# Design review: a nanobody against an FkbM methyltransferase domain protein

The target is a methyltransferase FkbM domain-containing protein from Pseudomonadota.

Target sequence: MADAGRHAIDVGANRGVWADCLARHCPGVFAFEPNPKMFAFLRDSCAANVVPSILALSDCAGEAVLRIPRTARGYSNQQASLAPRADDRFSAFGELTVTTSCLDDLDLPPCGFIKIDVEGHEAAVLRGARRLIARDRPVLLIELEQRHTGEPIEASLQSVMALGYAASFLRDGVETPIAGFDPDGDHRGRADQPGYVFNFIFRPV

Starting nanobody, numbered sequentially rather than by an antibody scheme: QLQLVESGGGLVQAGGSMRLSCAASRNIRHDYVGWHRQAPGKQRELVAKIIGRYTDYADSVKGRFTISRDNTKNTVYLQMNSLKVEDTAVYYCAAKNLDNGKTYWGQGTQVTVSS

The predicted pose of the binder on its target:
């Protein structure tokens, strides 16, 4: 999936599992994680060709509030988000001020692959990356969950495809064109169950 | 705070070689580091940049200059080969931190290429 000749970008890198995987297949990886606790793990453990950054990627430069869900066991730092949450699993949040930037403002090297998993903020990340996407036409791997965005999954998919992409997903380890995706059966009716489809592959057309 | 100190400049004949060093007061392996130059009466221009393993060069120096980094010494180098009189300038090291967007500059080192 990753392009061995170009860099990759990992948006919402968390502890760096995806960044490390990508680093084995790319010249380098730019990994973005605005949650300080997750960023500390990322920075301390990442491969030599991973460049970590604490910036929160969005559609504008500035400051924003990162919301970290609180549970009976404490804060769920892996589920932190800049987006207002449509998901009602959580009744309380911790808040941190983070610095935002657009990918288009960072003058990054040619990019062949972008992974985006930001718990509902994916559309904003894409708006801030329009020039990079047009310039480099990278493969996109985007985690899209209707419960995080509050929009029908079909609308989210169409918005990304409108950037000149064909969409697909994995079914039993096989890349399956989006025409085989059943929004009600594979997504809305299956959250947190086996067979739930929420990771989508977008290849330039 | 980041402090950058350039060294290695001086006088060299056209066709010669020279290596500049930029010593940093802390680890800069995740910073976007570049060499810039300013000739008399000209605007400062980017010559070469490095971040992670990515390097890029101004068209005027491609094939002649090489930027590199030694993270164990917190130092970035600019190897300059096949020097031309028009390479004469004050050369500045700059580091941009991707976490806060701030750019830190060195004091500069003079490179003079004589014909």
């Amino acid at each position: 999936m990753a392009d061995a000749g170009r860099h990759a970008i990992d948006v919402g890198a968390n502890r760096g599992v995806w960044a490390d995987c990508l680093a084995r297949h790319c010249p380098g990886v730019f990994a973005f994680e605005p949650n300080p606790k997750m960023f500390a793990f990322l920075r301390d453990s990442c491969a030599a060709n991973v460049v970590p950054s604490i910036l929160a990627l969005s559609d504008c430069a500035g400051e924003a509030v990162l919301r970290i869900p609180r549970t009976a066991r404490g804060y769920s730092n892996q589920q932190a988000s800049l987006a207002p949450r449509a998901d009602d699993r959580f009744s309380a949040f911790g808040e941190l001020t983070v610095t935002t930037s657009c990918l288009d403002d960072l003058d990054l090297p040619p990019c062949g692959f972008i992974k985006i998993d930001v718990e509902g903020h994916e559309a904003a990340v894409l708006r801030g990356a329009r020039r990079l996407i047009a310039r480099d036409r990278p493969v996109l791997l985007i985690e899209l969950e209707q419960r995080h965005t509050g929009e029908p999954i079909e609308a989210s998919l169409q918005s990304v495809m409108a950037l000149g992409y064909a969409a697909s997903f994995l079914r039993d380890g096989v890349e399956t064109p989006i025409a085989g995706f059943d929004p009600d059966g594979d997504h809305r009716g299956r959250a947190d169950q086996p067979g739930y489809v929420f990771n989508f592959i977008f290849r330039p057309v | 705070q980041l402090q950058l100190v350039e060294s290695g400049g001086g006088l060299v004949q056209a066709g010669g070689s020279m290596r500049l060093s930029c010593a940093a007061s802390r680890n800069i392996r995740h910073d976007y580091v570049g060499w810039h130059r300013q000739a008399p009466g000209k605007q400062r221009e980017l010559v070469a940049k490095i971040i992670g393993r990515y390097t890029d060069y101004a068209d005027s120096v491609k094939g002649r200059f090489t930027i590199s980094r030694d993270n164990t010494k917190n130092t970035v180098y600019l190897q300059m080969n096949s020097l031309k009189v028009e390479d004469t300038a004050v050369y500045y090291c700059a580091a941009k931190n991707l976490d806060n967007g701030k750019t830190y500059w060195g004091q500069g080192t003079q490179v003079t290429v004589s014909s």

Every structure and outcome here comes from computational prediction, and nothing has been measured in a laboratory.

## CDR2 at the target's prolines, CDR3 along its backbone

The first variant makes the substitution Y54R in the binder's CDR2 and is predicted to weaken binding greatly. The tyrosine rests against target H7, P109 and P110, whereas the arginine variant has no reliable placement on the target. A flat ring suits histidine and proline surfaces, and a flexible, charged chain is probably a poor replacement. The starting design remains the baseline.

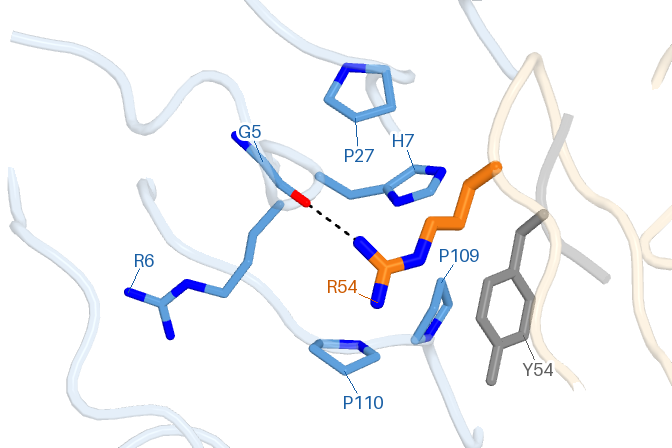
Binder Y54R among target residues including H7, P109 and P110, with the old side chain gray, the new one orange and the target's residues blue. Throughout, dashed lines are the polar contacts of just the one model drawn; the text counts only contacts that most of the models share.

K96Q, in the binder's CDR3, brings a large predicted gain and becomes the baseline. The lysine has no consistent partner, but glutamine hydrogen-bonds to the backbone of target D105 and D107 and lies against L106. Its neutral amide can both donate and accept hydrogen bonds, which likely suits this loop. Binder Y32 also trades its backbone bond to target D107 for packing against L108 and P109. Binder L98 reaches target F30, while binder R53 leaves target N49.

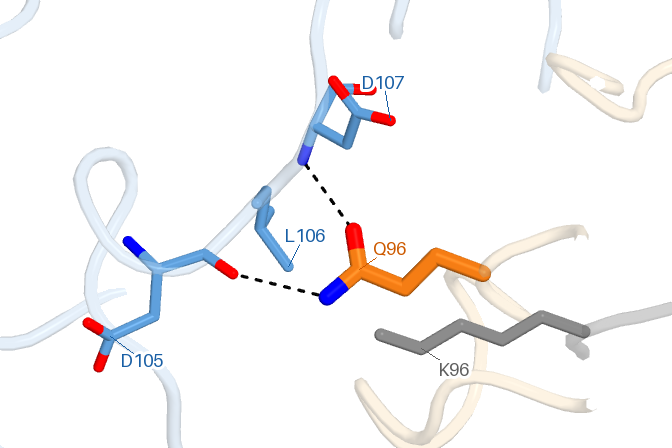
Binder K96Q beside target D105, L106 and D107.

Combining R29Y, Y54F and D99G is predicted to be very harmful. In the baseline, binder R29 grazes target A48, binder Y54 covers the histidine and proline patch, and binder D99 hydrogen-bonds to the backbone of target I54. Glycine removes that last side chain and may loosen CDR3, but no dependable complex emerges, and this variant alone cannot apportion the loss.

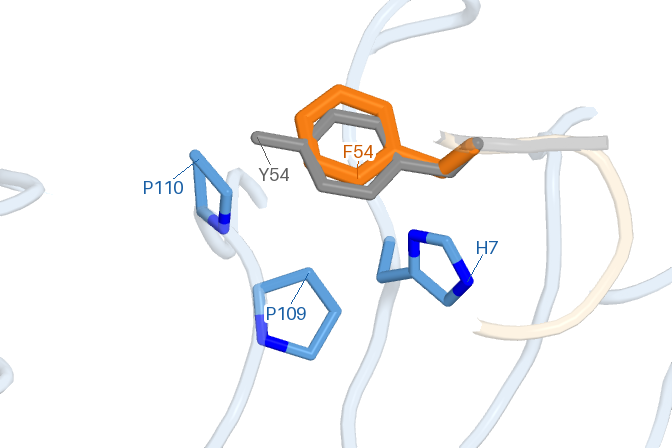
Binder Y54F near target H7, P109 and P110, with the variant overlaid on the baseline's pose.

D99N is predicted to strengthen binding and joins K96Q in the baseline. Both side chains at this CDR3 position touch target I54 and hydrogen-bond to its backbone, so the contacts do not explain the gain. One possibility is that a neutral amide is easier to withdraw from water than a charged carboxylate.

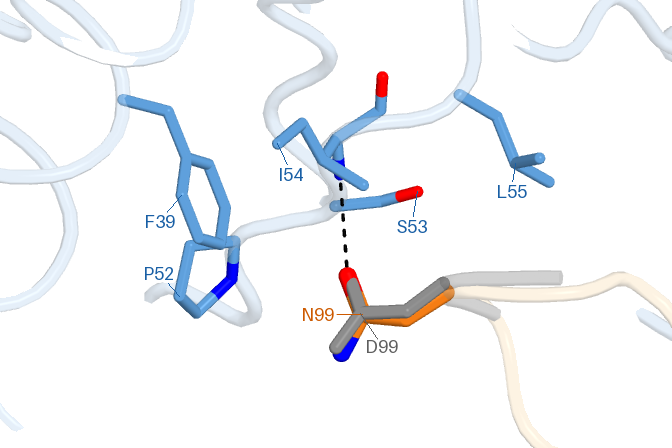
Binder D99N with target F39, P52, S53, I54 and L55.

Enlarging the CDR2 ring with Y54W gives a large predicted loss. Where tyrosine meets target H7, P109 and P110, tryptophan leaves the nanobody without a convincing docked position. The bulkier ring may not fit among the binder side chains present in this baseline.

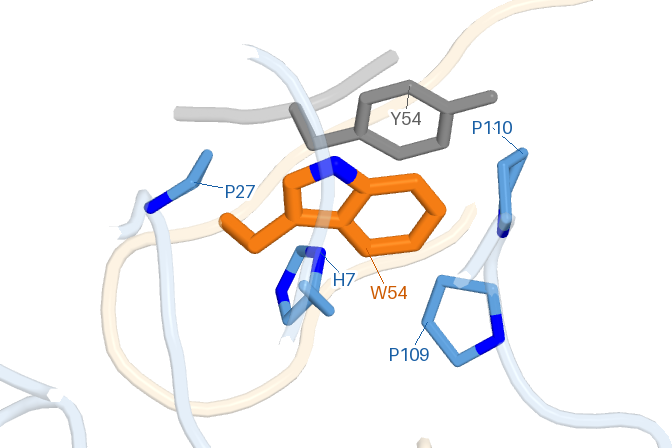
Binder Y54W beside target H7, P27, P109 and P110.

## CDR1 and CDR3 across the target's strands and adjoining loop

The variant carrying Y32V, I51L and L98G is predicted to weaken binding severely. In the baseline, binder Y32 lies along target D107, L108 and P109, binder I51 touches target F30, and binder L98 nestles among target F30, L106 and L108. The variant cannot be placed with confidence. Lost hydrophobic bulk is a plausible cause, although no single substitution is isolated.

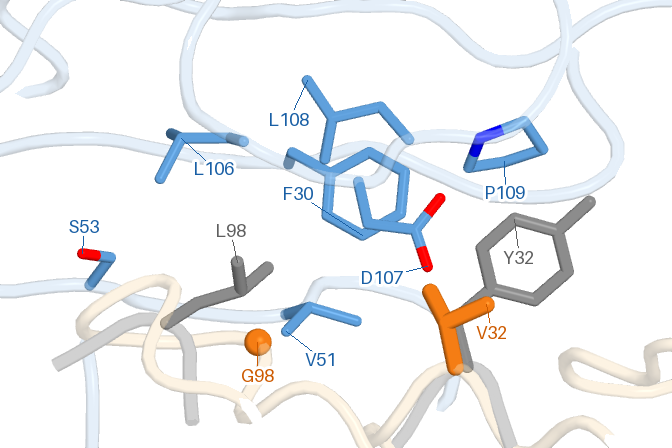
Binder L98G and Y32V overlaid on the baseline's pose, near target residues including F30, L106, D107, L108 and P109.

R29E reverses a charge in CDR1, at a large predicted cost to binding. Arginine only brushes target A48, and glutamate finds no lasting contact. Binder Q96 loses its bond to the backbone of target D107, while binder I51 picks up target V51. So marginal a contact at position 29 hardly explains the result, which may reflect longer-range electrostatics or a change in loop shape.

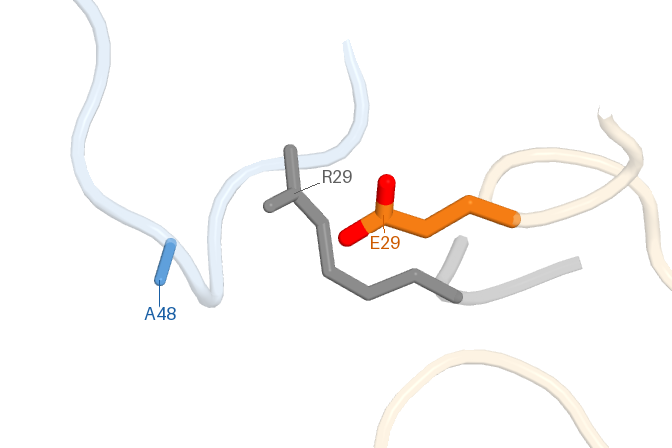
Binder R29E next to target A48.

Together, H30Y, Q96R and L98Q are predicted to be strongly harmful. Binder Y30 adds target P52 to the histidine's contact with V51. However, binder R96 bonds to the backbone of target L106 instead of D105 and D107. Binder Q98 keeps the main-chain bond to target S53 but gives up F30, L106 and L108, as might be expected of a polar group facing a hydrophobic patch.

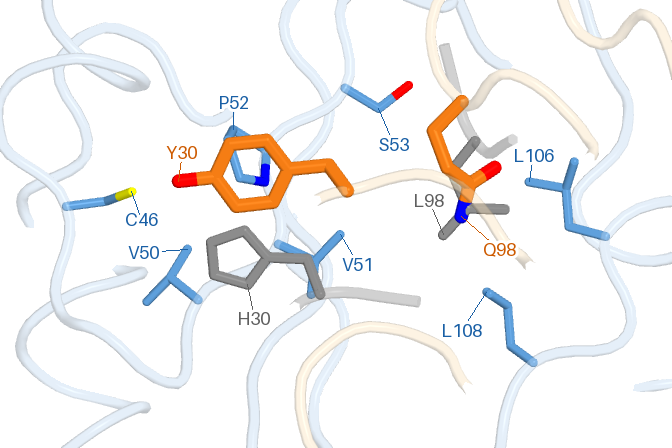
Binder L98Q and H30Y among target residues including V51, P52, S53, L106 and L108.

H30Y by itself also produces a large predicted loss. The binder's histidine sits against target V51, and with tyrosine there is no trustworthy bound arrangement to inspect. The longer ring may be awkward at this edge of CDR1. Its extra contact in the preceding variant is therefore no evidence of a benefit.

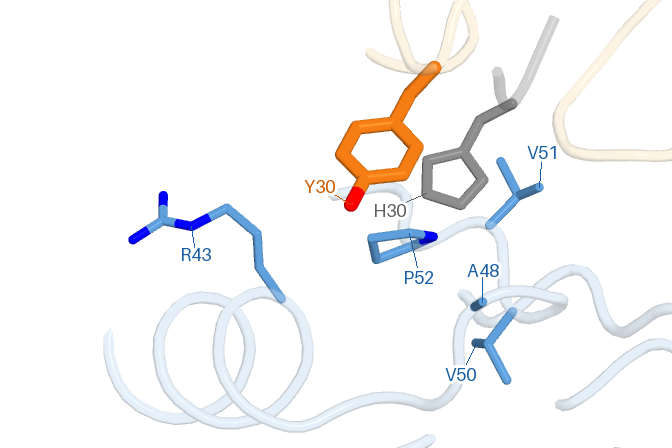
Binder H30Y with target R43, A48, V50, V51 and P52.

H30N with Q96R and L98F is predicted to weaken binding sharply. Binder N30 still touches target V51, and binder F98 spreads across target F30, F32, V51, S53 and L108, though it leaves L106. Binder R96 again replaces the glutamine's backbone bonds with a bond to target L106, and binder Y32 loses target L108 and P109. Broader aromatic packing apparently cannot offset the disturbance along this loop.

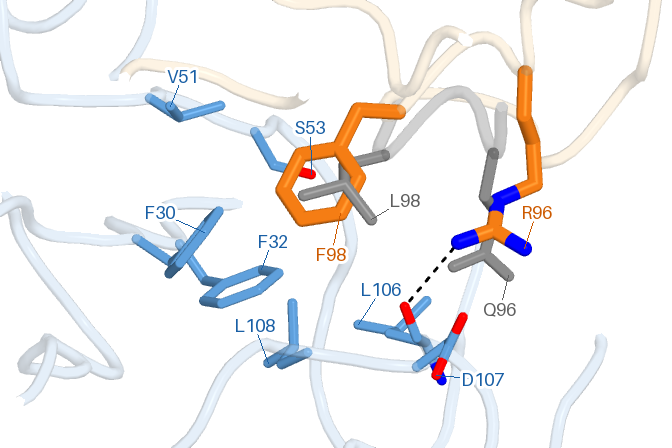
Binder L98F and Q96R among target residues including F30, F32, L106, D107 and L108.

Y54F, now alone, is predicted to be very harmful. Removing just the hydroxyl from the ring that meets target H7, P109 and P110 leaves the docking uncertain. The tyrosine shows no hydrogen bond to the target, so its contacts do not account for this sensitivity.

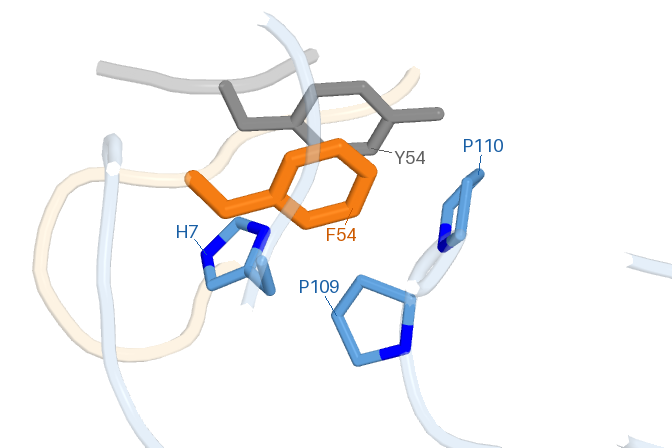
Binder Y54F beside target H7, P109 and P110.

A large predicted loss follows from H30S, Q96K and L98F. Binder S30 bonds to the backbone of target P52, and binder R29 to that of target C46, A47 and V50. Binder F98 covers the hydrophobic patch but lacks the main-chain bond to target S53, while binder K96 has no stable partner and binder Y32 slips off target L108 and P109. The new CDR1 bonds seem a poor exchange for those of CDR3.

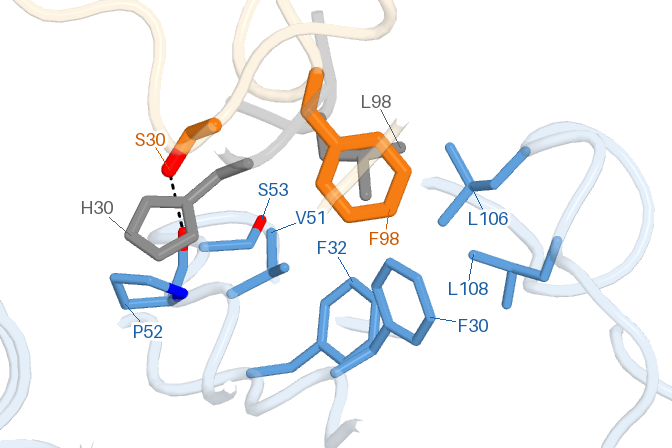
Binder L98F and H30S near target residues including F30, P52, S53, L106 and L108.

## Around the target's loop from D105 to P110

G101L, in CDR3, is predicted to weaken binding. Glycine only skims target L55 and L106, and leucine packs against both. Yet binder Q96 loses its bond to target D105, and binder Y32 exchanges target L108 and P109 for a backbone bond to D107. The added bulk may nudge the binder away from more useful contacts.

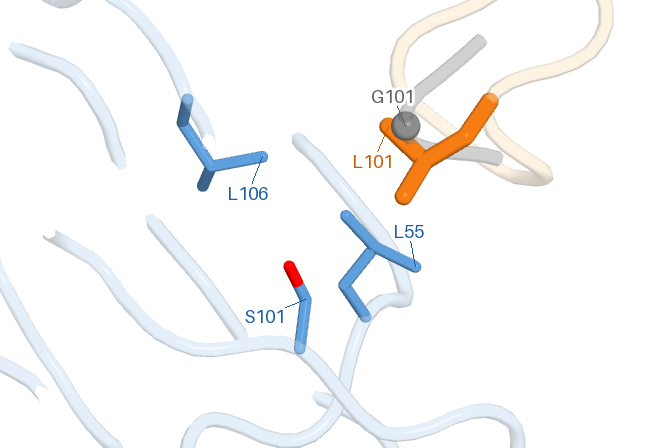
Binder G101L with target L55, S101 and L106.

On its own, Q96R is a large predicted loss. Arginine bonds to the backbone of target L106 in place of D105 and D107. Binder Y32 also loses its packing against target D107 and L108, and binder L98 parts from target L106. Taken with the lysine result, this suggests that the site prefers a neutral amide to a long cation, despite the nearby aspartates.

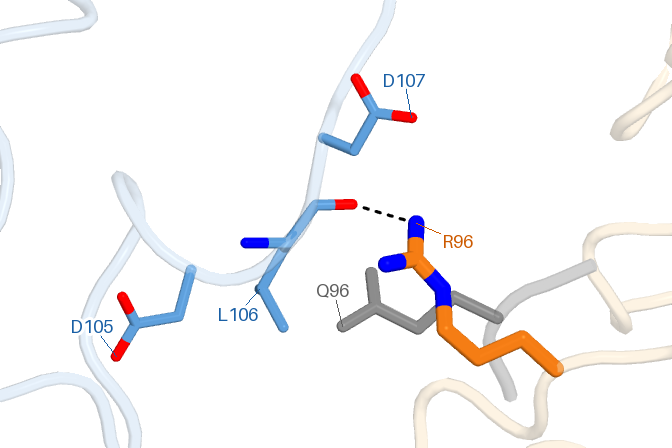
Binder Q96R beside target D105, L106 and D107.

Y32I, Y54W and N97D together are predicted to be helpful, and all enter the baseline. Binder I32 keeps target D107 and L108 but releases P109, which binder I51 now reaches. Binder W54 takes over the tyrosine's contacts with target H7, P109 and P110, and binder K49 adds packing against target D107. Binder position 97 has no consistent contact before or after. Since Y54W alone is predicted to be very harmful, its effect evidently depends on its companions. A smaller residue at binder position 32 may make room for it, but no substitution can be credited separately.

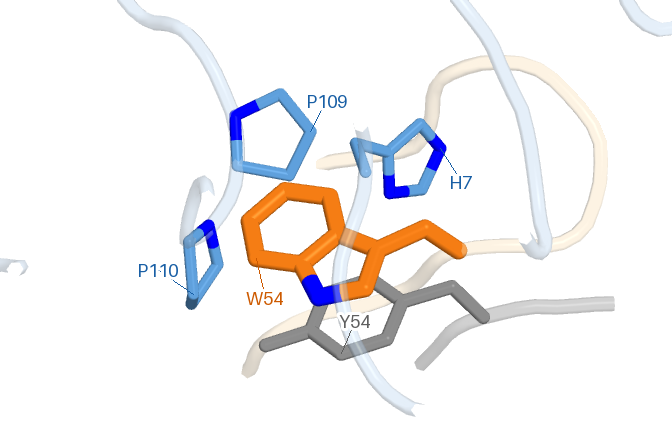
Binder Y54W with target H7, P109 and P110.

L98T is predicted to be harmful against this new baseline, so leucine stays. Threonine preserves the binder's main-chain bond to target S53 but loses F30, L106 and L108, and binder I32 also loses target L108. The shorter, more polar side chain probably cannot fill the hydrophobic patch.

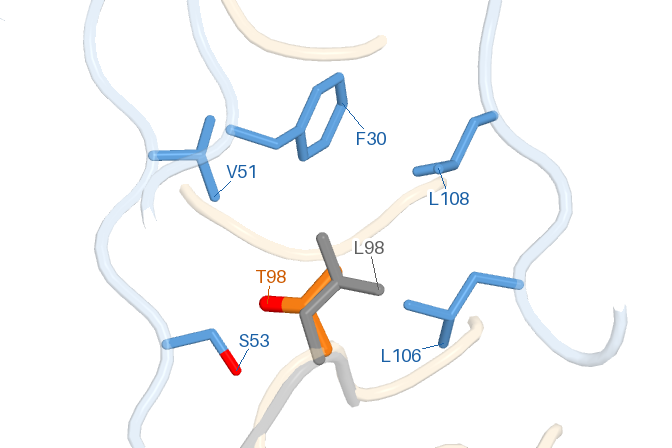
Binder L98T near target F30, V51, S53, L106 and L108.

## The interface as a whole

The best design carries Y32I, Y54W, K96Q, N97D and D99N. It is predicted to bind much more strongly than the starting nanobody, and its interface is modelled with confidence.

Final sequence: QLQLVESGGGLVQAGGSMRLSCAASRNIRHDIVGWHRQAPGKQRELVAKIIGRWTDYADSVKGRFTISRDNTKNTVYLQMNSLKVEDTAVYYCAAQDLNNGKTYWGQGTQVTVSS

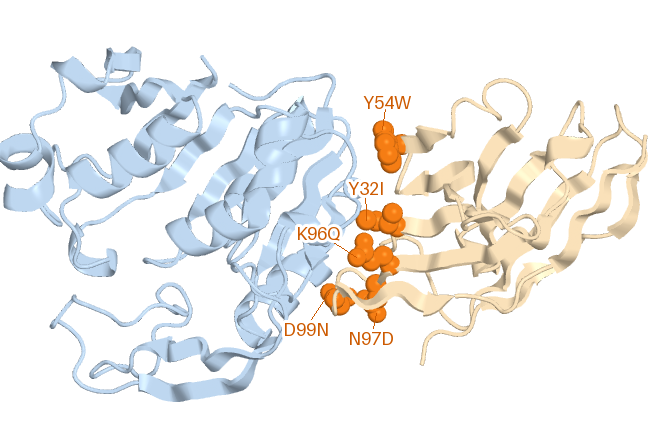
The whole final complex, with the target pale blue, the binder pale orange and side chains that differ from the start as orange spheres.

The predictions favor neutral amides in CDR3 facing the target's backbone: binder Q96 at target D105 and D107, and binder N99 at target I54. Each is supported by a single substitution. Between them, they favor binder L98 against target F30, L106 and L108. Threonine there is a predicted loss, while glycine, glutamine and phenylalanine appear only in unfavorable combinations.

Against target H7, P109 and P110, the preference is for an aromatic residue at binder position 54 that matches its surroundings: tyrosine with binder Y32 and N97, or tryptophan with I32 and D97. Binder H30 covers target V51 and P52, binder I32 and I51 supply further packing, and binder K49 forms a salt bridge with target D107, though its importance is untested.

The predictions argue against lysine or arginine at binder position 96, arginine or phenylalanine at 54, glutamate at 29, tyrosine at 30 and leucine at 101. Above all, they favor preserving the backbone hydrogen bonds and packing along the target's D105 to P110 loop over adding contacts elsewhere at their expense.